Scientist: The surface this binder covers on CTP synthase from Actinomycetes is a patch of beta strands and adjoining loops, mixing hydrophobic and charged side chains.

The target sequence is: MNEDIEGYENSLELALFREYRDVIGLFKYVVETERRFYLCNQVDVQARPVGGDVYFELKLTDAWVWDIYRSSRFVRSVHVVTFKDVNVEELSKPELNIP

The starting minibinder, of 82 residues, is: PKIEVLKAKTFDEIKKLAIEEAKEAKKENPNIKSEITILKNGDNYFAIVVEQDEDDEFVFIVDIDKNGDDTLVYEFVYGENQ

How do they fit together?

Colleague: The binder's fourth strand and the following loop pair, backbone to backbone, with target S77, H79 and V81. Its first and third strands rest against target V50, V81 and nearby residues. All structures and binding outcomes here are computational estimates, and none has been measured.

Scientist: Binder I64, in that loop, only grazes target R35. Is I64→T bad news for binding?

Colleague: Neither good nor bad, by prediction. Threonine also just brushes R35, so this side chain probably contributes little. The starting design remains the current lead.

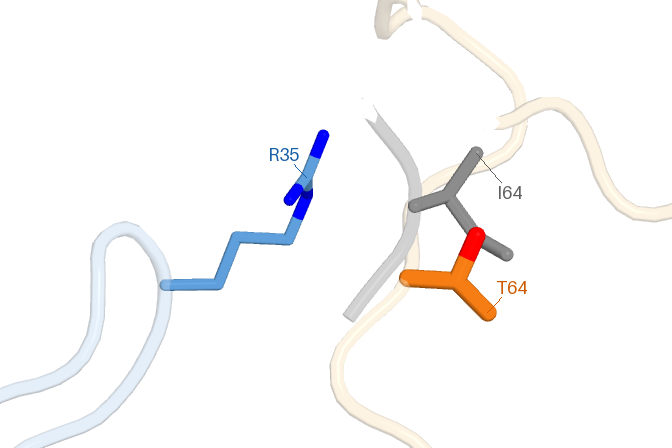
Binder I64→T beside target R35, with the old side chain gray, the new one orange and target residues blue. In every panel, a dashed line is a polar contact in that particular model; a bond that most other predictions lack is treated as absent in the text.

Scientist: Binder F60, on strand four, skims target H79. Binder D63, in the loop, hydrogen-bonds to target T33, touches R35 and T82, and pairs with V81's backbone. Do F60→G and D63→T together hold the target more firmly?

Colleague: No, less firmly in the prediction. No reliable bound arrangement emerges, so I cannot trace contacts or divide the blame.

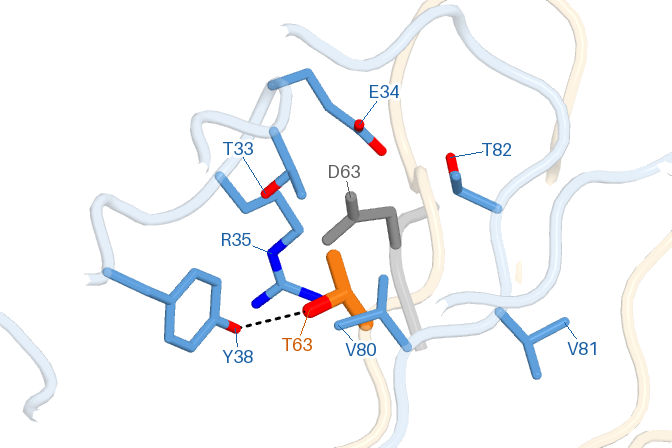
Binder D63→T among target residues including T33, R35, V81 and T82.

Scientist: Binder F58, in the loop before strand four, leans on target S77. Might F58→R bind more poorly?

Colleague: No, predicted binding is similar. Arginine still lies against S77, suggesting that the aromatic ring is dispensable.

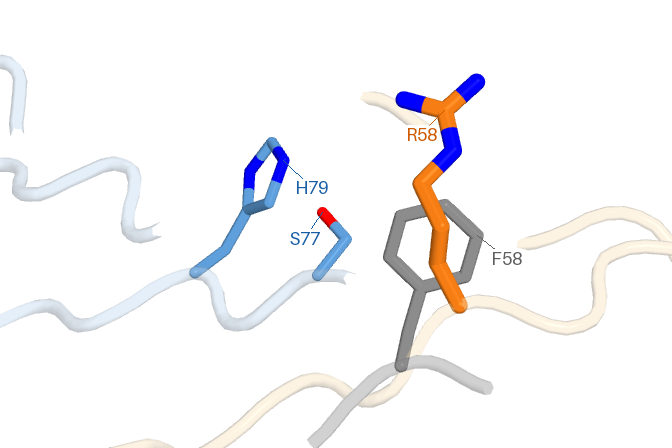
Binder F58→R with target S77 and H79.

Scientist: On strand four, binder I61 touches target R36 and Y38 and makes backbone bonds to H79 and V81. Is I61→Y bad news?

Colleague: It is predicted to make little difference. Tyrosine keeps those contacts and reaches target V65 and V78, while binder V59 loses V78. The packing may simply be redistributed.

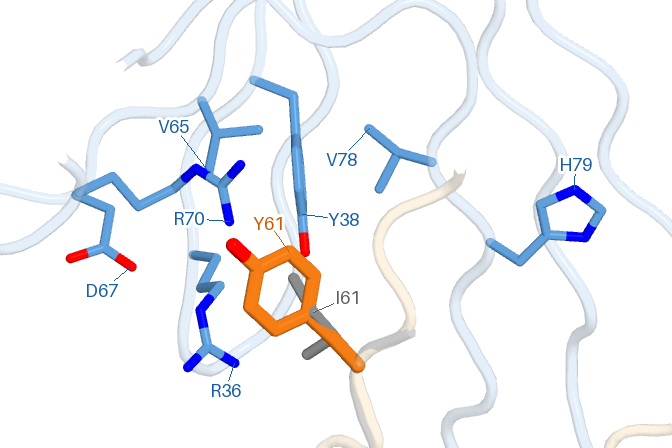
Binder I61→Y near target R36, Y38, V65 and V78.

Scientist: Binder F46, on strand three, sits against target V50 and F83, and binder F58 against target S77. Does combining F46→H with F58→Q tighten the hold?

Colleague: No, the expected hold is far weaker, and the binder cannot be placed with confidence. Both mutations replace phenylalanine with something more polar, but this mutant cannot separate their effects.

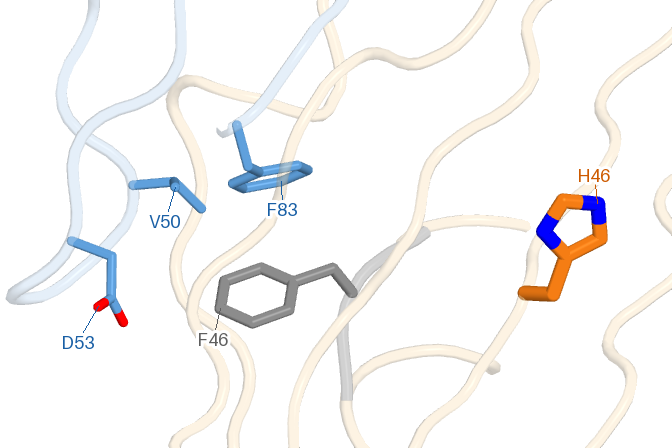
Binder F46→H, laid onto the earlier design's pose, with target V50, D53 and F83.

Scientist: Might D63→Q, replacing the binder aspartate that bonds to target T33 and V81, bind more poorly?

Colleague: Yes, poorer binding is expected. Glutamine loses both bonds and scarcely reaches target R35 and V81, while binder D65 loses its salt bridge to target K84. The longer, neutral side chain probably fits this spot badly.

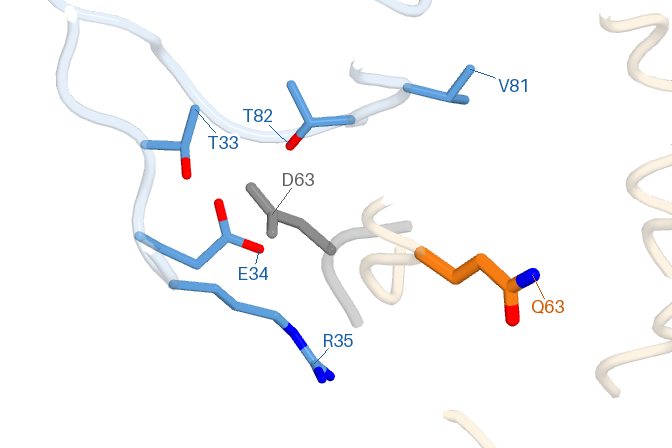
Binder D63→Q with target T33, E34, R35, V81 and T82.

Scientist: F46→G alone removes the binder ring lying on target V50 and F83. Is that bad news?

Colleague: Yes, very bad news for predicted binding, with no dependable model of the complex. Glycine presumably leaves that hydrophobic patch uncovered and may also loosen the strand.

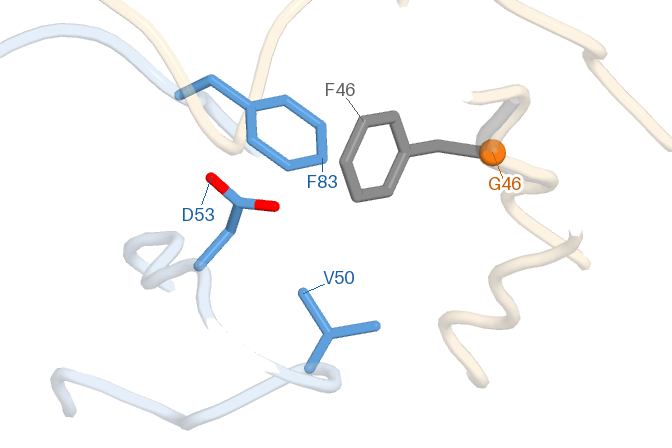
Binder F46→G, laid onto the earlier design's pose, with target V50, D53 and F83.

Scientist: Does F58→D, at the binder's contact with target S77, hold the target more firmly than the current lead does?

Colleague: Yes, far more firmly, by prediction. Aspartate nestles against target H79 and hydrogen-bonds to it, and binder I61 gains target V78, though binder I3 and D65 lose contacts. A short hydrogen-bond acceptor seems to suit this polar spot better than phenylalanine or arginine. This mutant becomes the current lead.

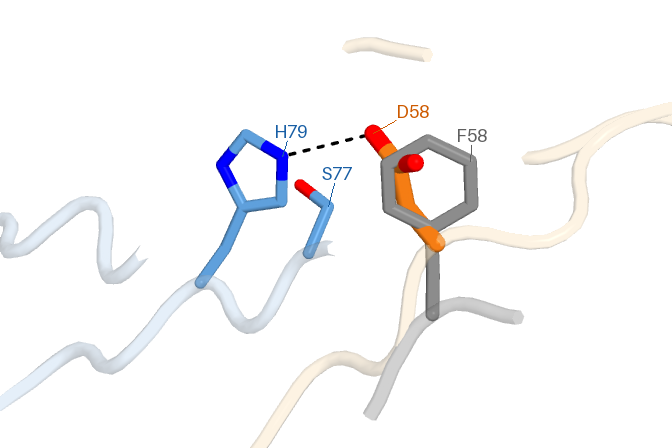
Binder F58→D with target S77 and H79.

Scientist: Binder N41, on strand two, hardly meets target F83. Might N41→R weaken binding?

Colleague: No, similar binding is expected. Arginine lies against F83 but brings its positive charge near target K84, so the effects may cancel. The current lead keeps N41.

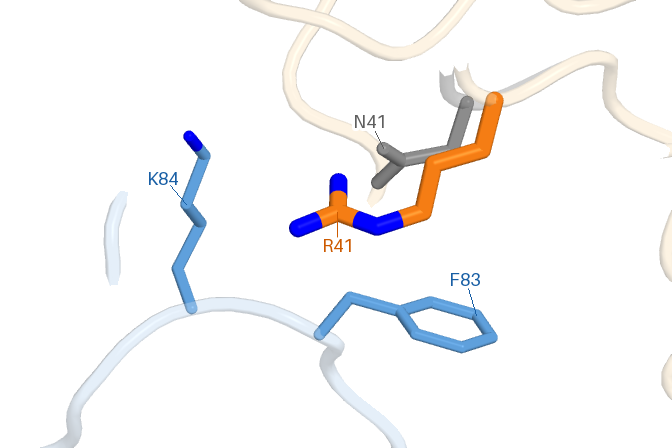
Binder N41→R with target F83 and K84.

Scientist: Binder F46 now touches target V50, D53 and F83. Is F46→K bad news?

Colleague: Yes, predicted binding falls sharply. Lysine retains only F83 and forms no salt bridge with D53, while binder I48 loses target V81. A flexible, charged chain apparently cannot replace a broad ring.

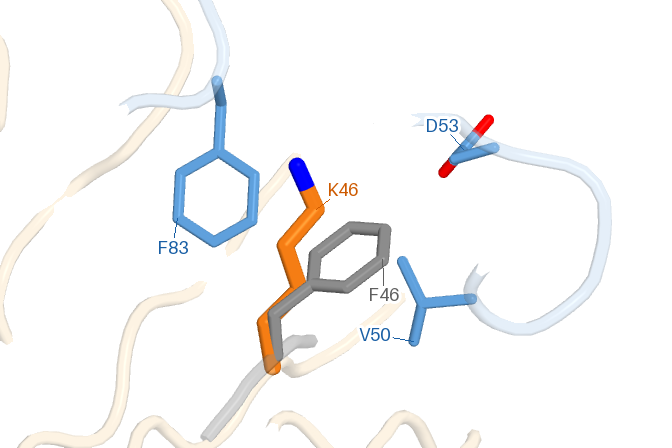
Binder F46→K with target V50, D53 and F83.

Scientist: Binder loop residue E57 forms a salt bridge with target R76 in the starting design but has no stable partner in the current lead. Does E57→T bind more firmly?

Colleague: No, less firmly, as modelled. Threonine has no lasting contact either, so the contacts don't explain it. Losing negative charge near R76 is one possibility.

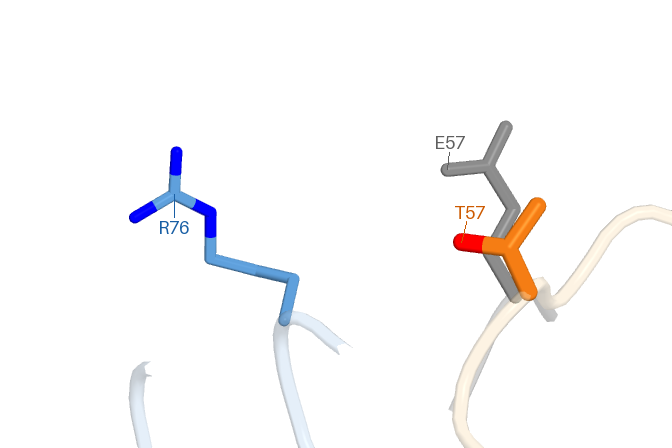
Binder E57→T with target R76.

Scientist: Binder F60 now rests on target H79. Might F60→V bind more poorly?

Colleague: No, it is predicted to bind better. Valine keeps H79, binder P1 also reaches it, and binder D58 adds a hydrogen bond to target S77. The smaller, strand-favoring side chain may let its neighbors settle closer. The current lead now carries F58→D and F60→V.

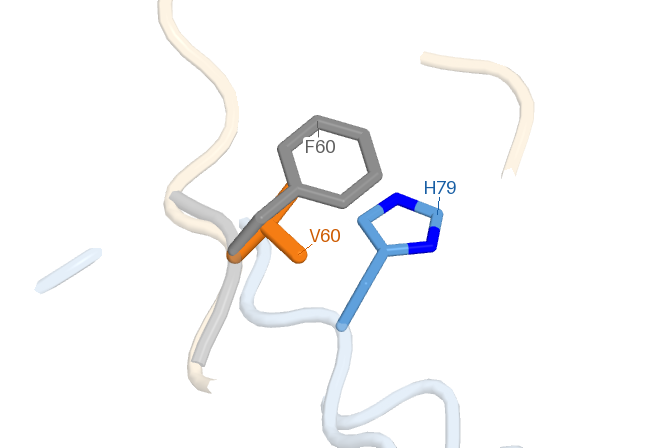
Binder F60→V with target H79.

Scientist: Is E57→D, shortening that unpartnered binder glutamate, bad news?

Colleague: Neither good nor bad in the prediction. Aspartate finds no regular partner either, but its tolerance fits the idea that negative charge matters here.

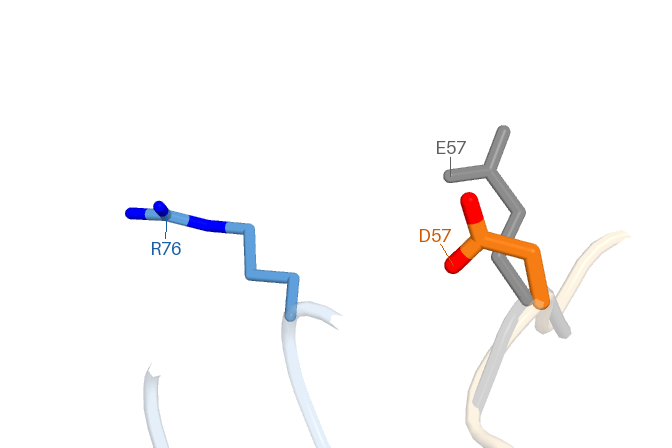
Binder E57→D with target R76.

Scientist: F46→Y adds a hydroxyl to the binder ring against target V50, D53 and F83. Is the target held more firmly?

Colleague: No, about as firmly, by computation. Tyrosine preserves all three contacts and hydrogen-bonds to D53. The ring probably does the work, since a new hydrogen bond often just replaces one with water. F46 stays.

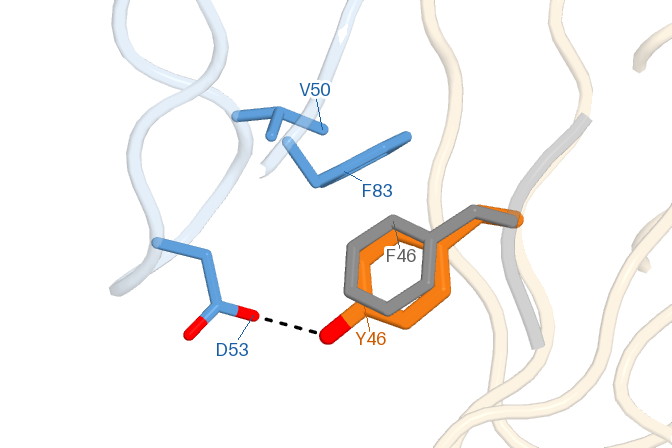
Binder F46→Y with target V50, D53 and F83.

Scientist: Binder D63 still bonds to target T33 and V81 and touches R35 and T82. Might D63→T alone bind more poorly?

Colleague: Yes, much poorer binding is expected. Threonine keeps R35 and the V81 backbone bond, and has a backbone hydrogen bond with T82, but loses T33. Glutamine loses T33 too, suggesting that aspartate's length and charge suit this site.

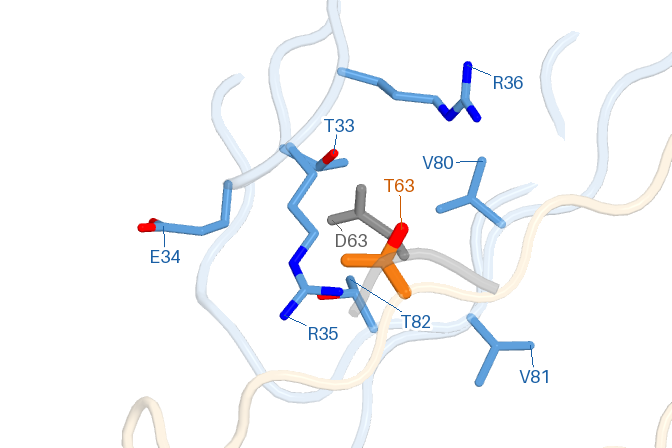
Binder D63→T among target residues including T33, R35, V81 and T82.

Scientist: Binder N41 now has no persistent contact, and binder V62, on strand four, just grazes target V81. Is N41→R with V62→L bad news?

Colleague: No, it's good news for predicted binding. Arginine meets target F83, leucine presses on V81, and binder D69 gains a salt bridge to target K84, though binder I48 and V60 lose some packing. Leucine's longer reach may help, but N41→R alone is neutral on an earlier lead, not this one, so neither mutation is isolated. Both enter the current lead.

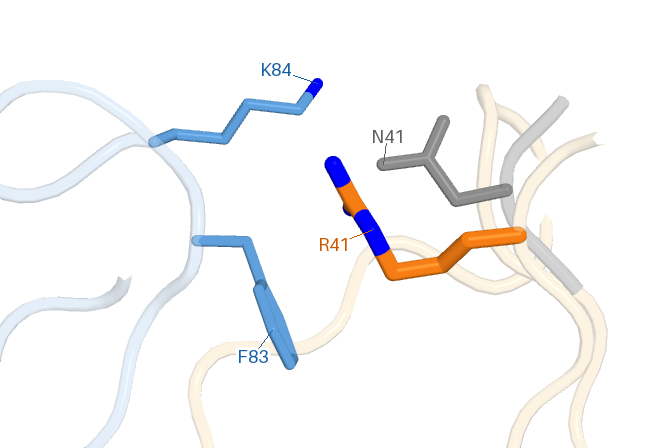
Binder N41→R with target F83 and K84.

Scientist: Binder V60 now only brushes target H79. Does V60→A give a firmer hold?

Colleague: No, the modelled hold is weaker. Alanine still brushes H79, but binder D58 loses its bond to target S77, and binder I3 and V5 lose target E57 and F83, respectively. Valine may support the strand's shape better than alanine while crowding less than phenylalanine.

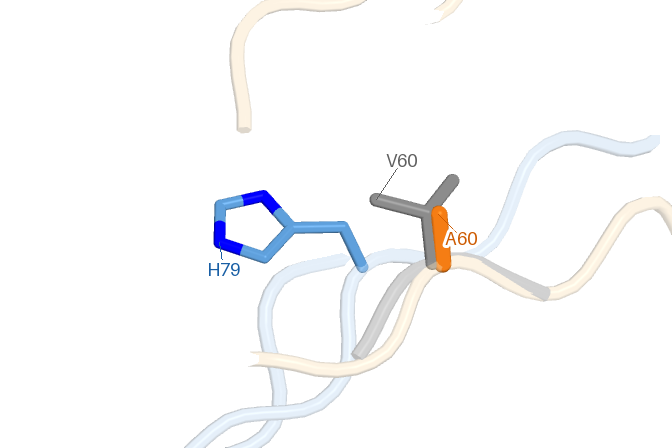
Binder V60→A with target H79.

Scientist: Which design comes out best overall?

Colleague: The one carrying N41→R, F58→D, F60→V and V62→L. It is predicted to bind far better than the start, with a confidently modelled interface.

Its sequence is: PKIEVLKAKTFDEIKKLAIEEAKEAKKENPNIKSEITILKRGDNYFAIVVEQDEDDEDVVILDIDKNGDDTLVYEFVYGENQ

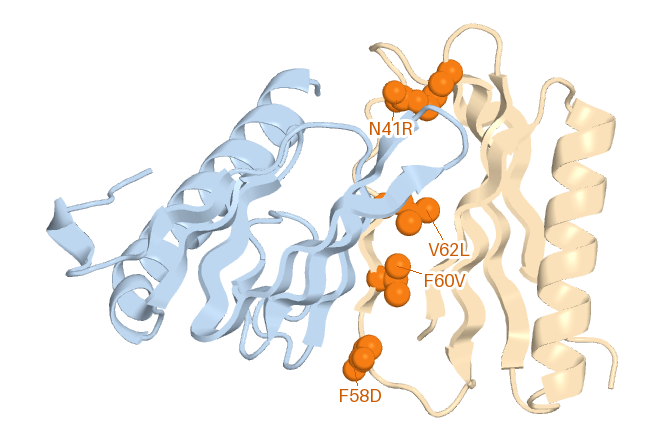
The final complex, with the target pale blue, the binder pale orange and side chains that differ from the start as orange spheres.

Scientist: So what does this target want from a binder?

Colleague: The predictions favor backbone pairing from binder V59, I61 and D63 to target S77, H79 and V81, with an aspartate at each end: binder D58 for target S77 and H79, and binder D63 for target T33. They also favor phenylalanine or tyrosine at binder position 46, covering target V50 and F83. In supporting binder positions, they prefer valine at 60, an acidic residue at 57, and arginine at 41 together with leucine at 62. The changes to avoid, by these predictions, are glycine or lysine at 46, glutamine or threonine at 63, alanine at 60 and threonine at 57.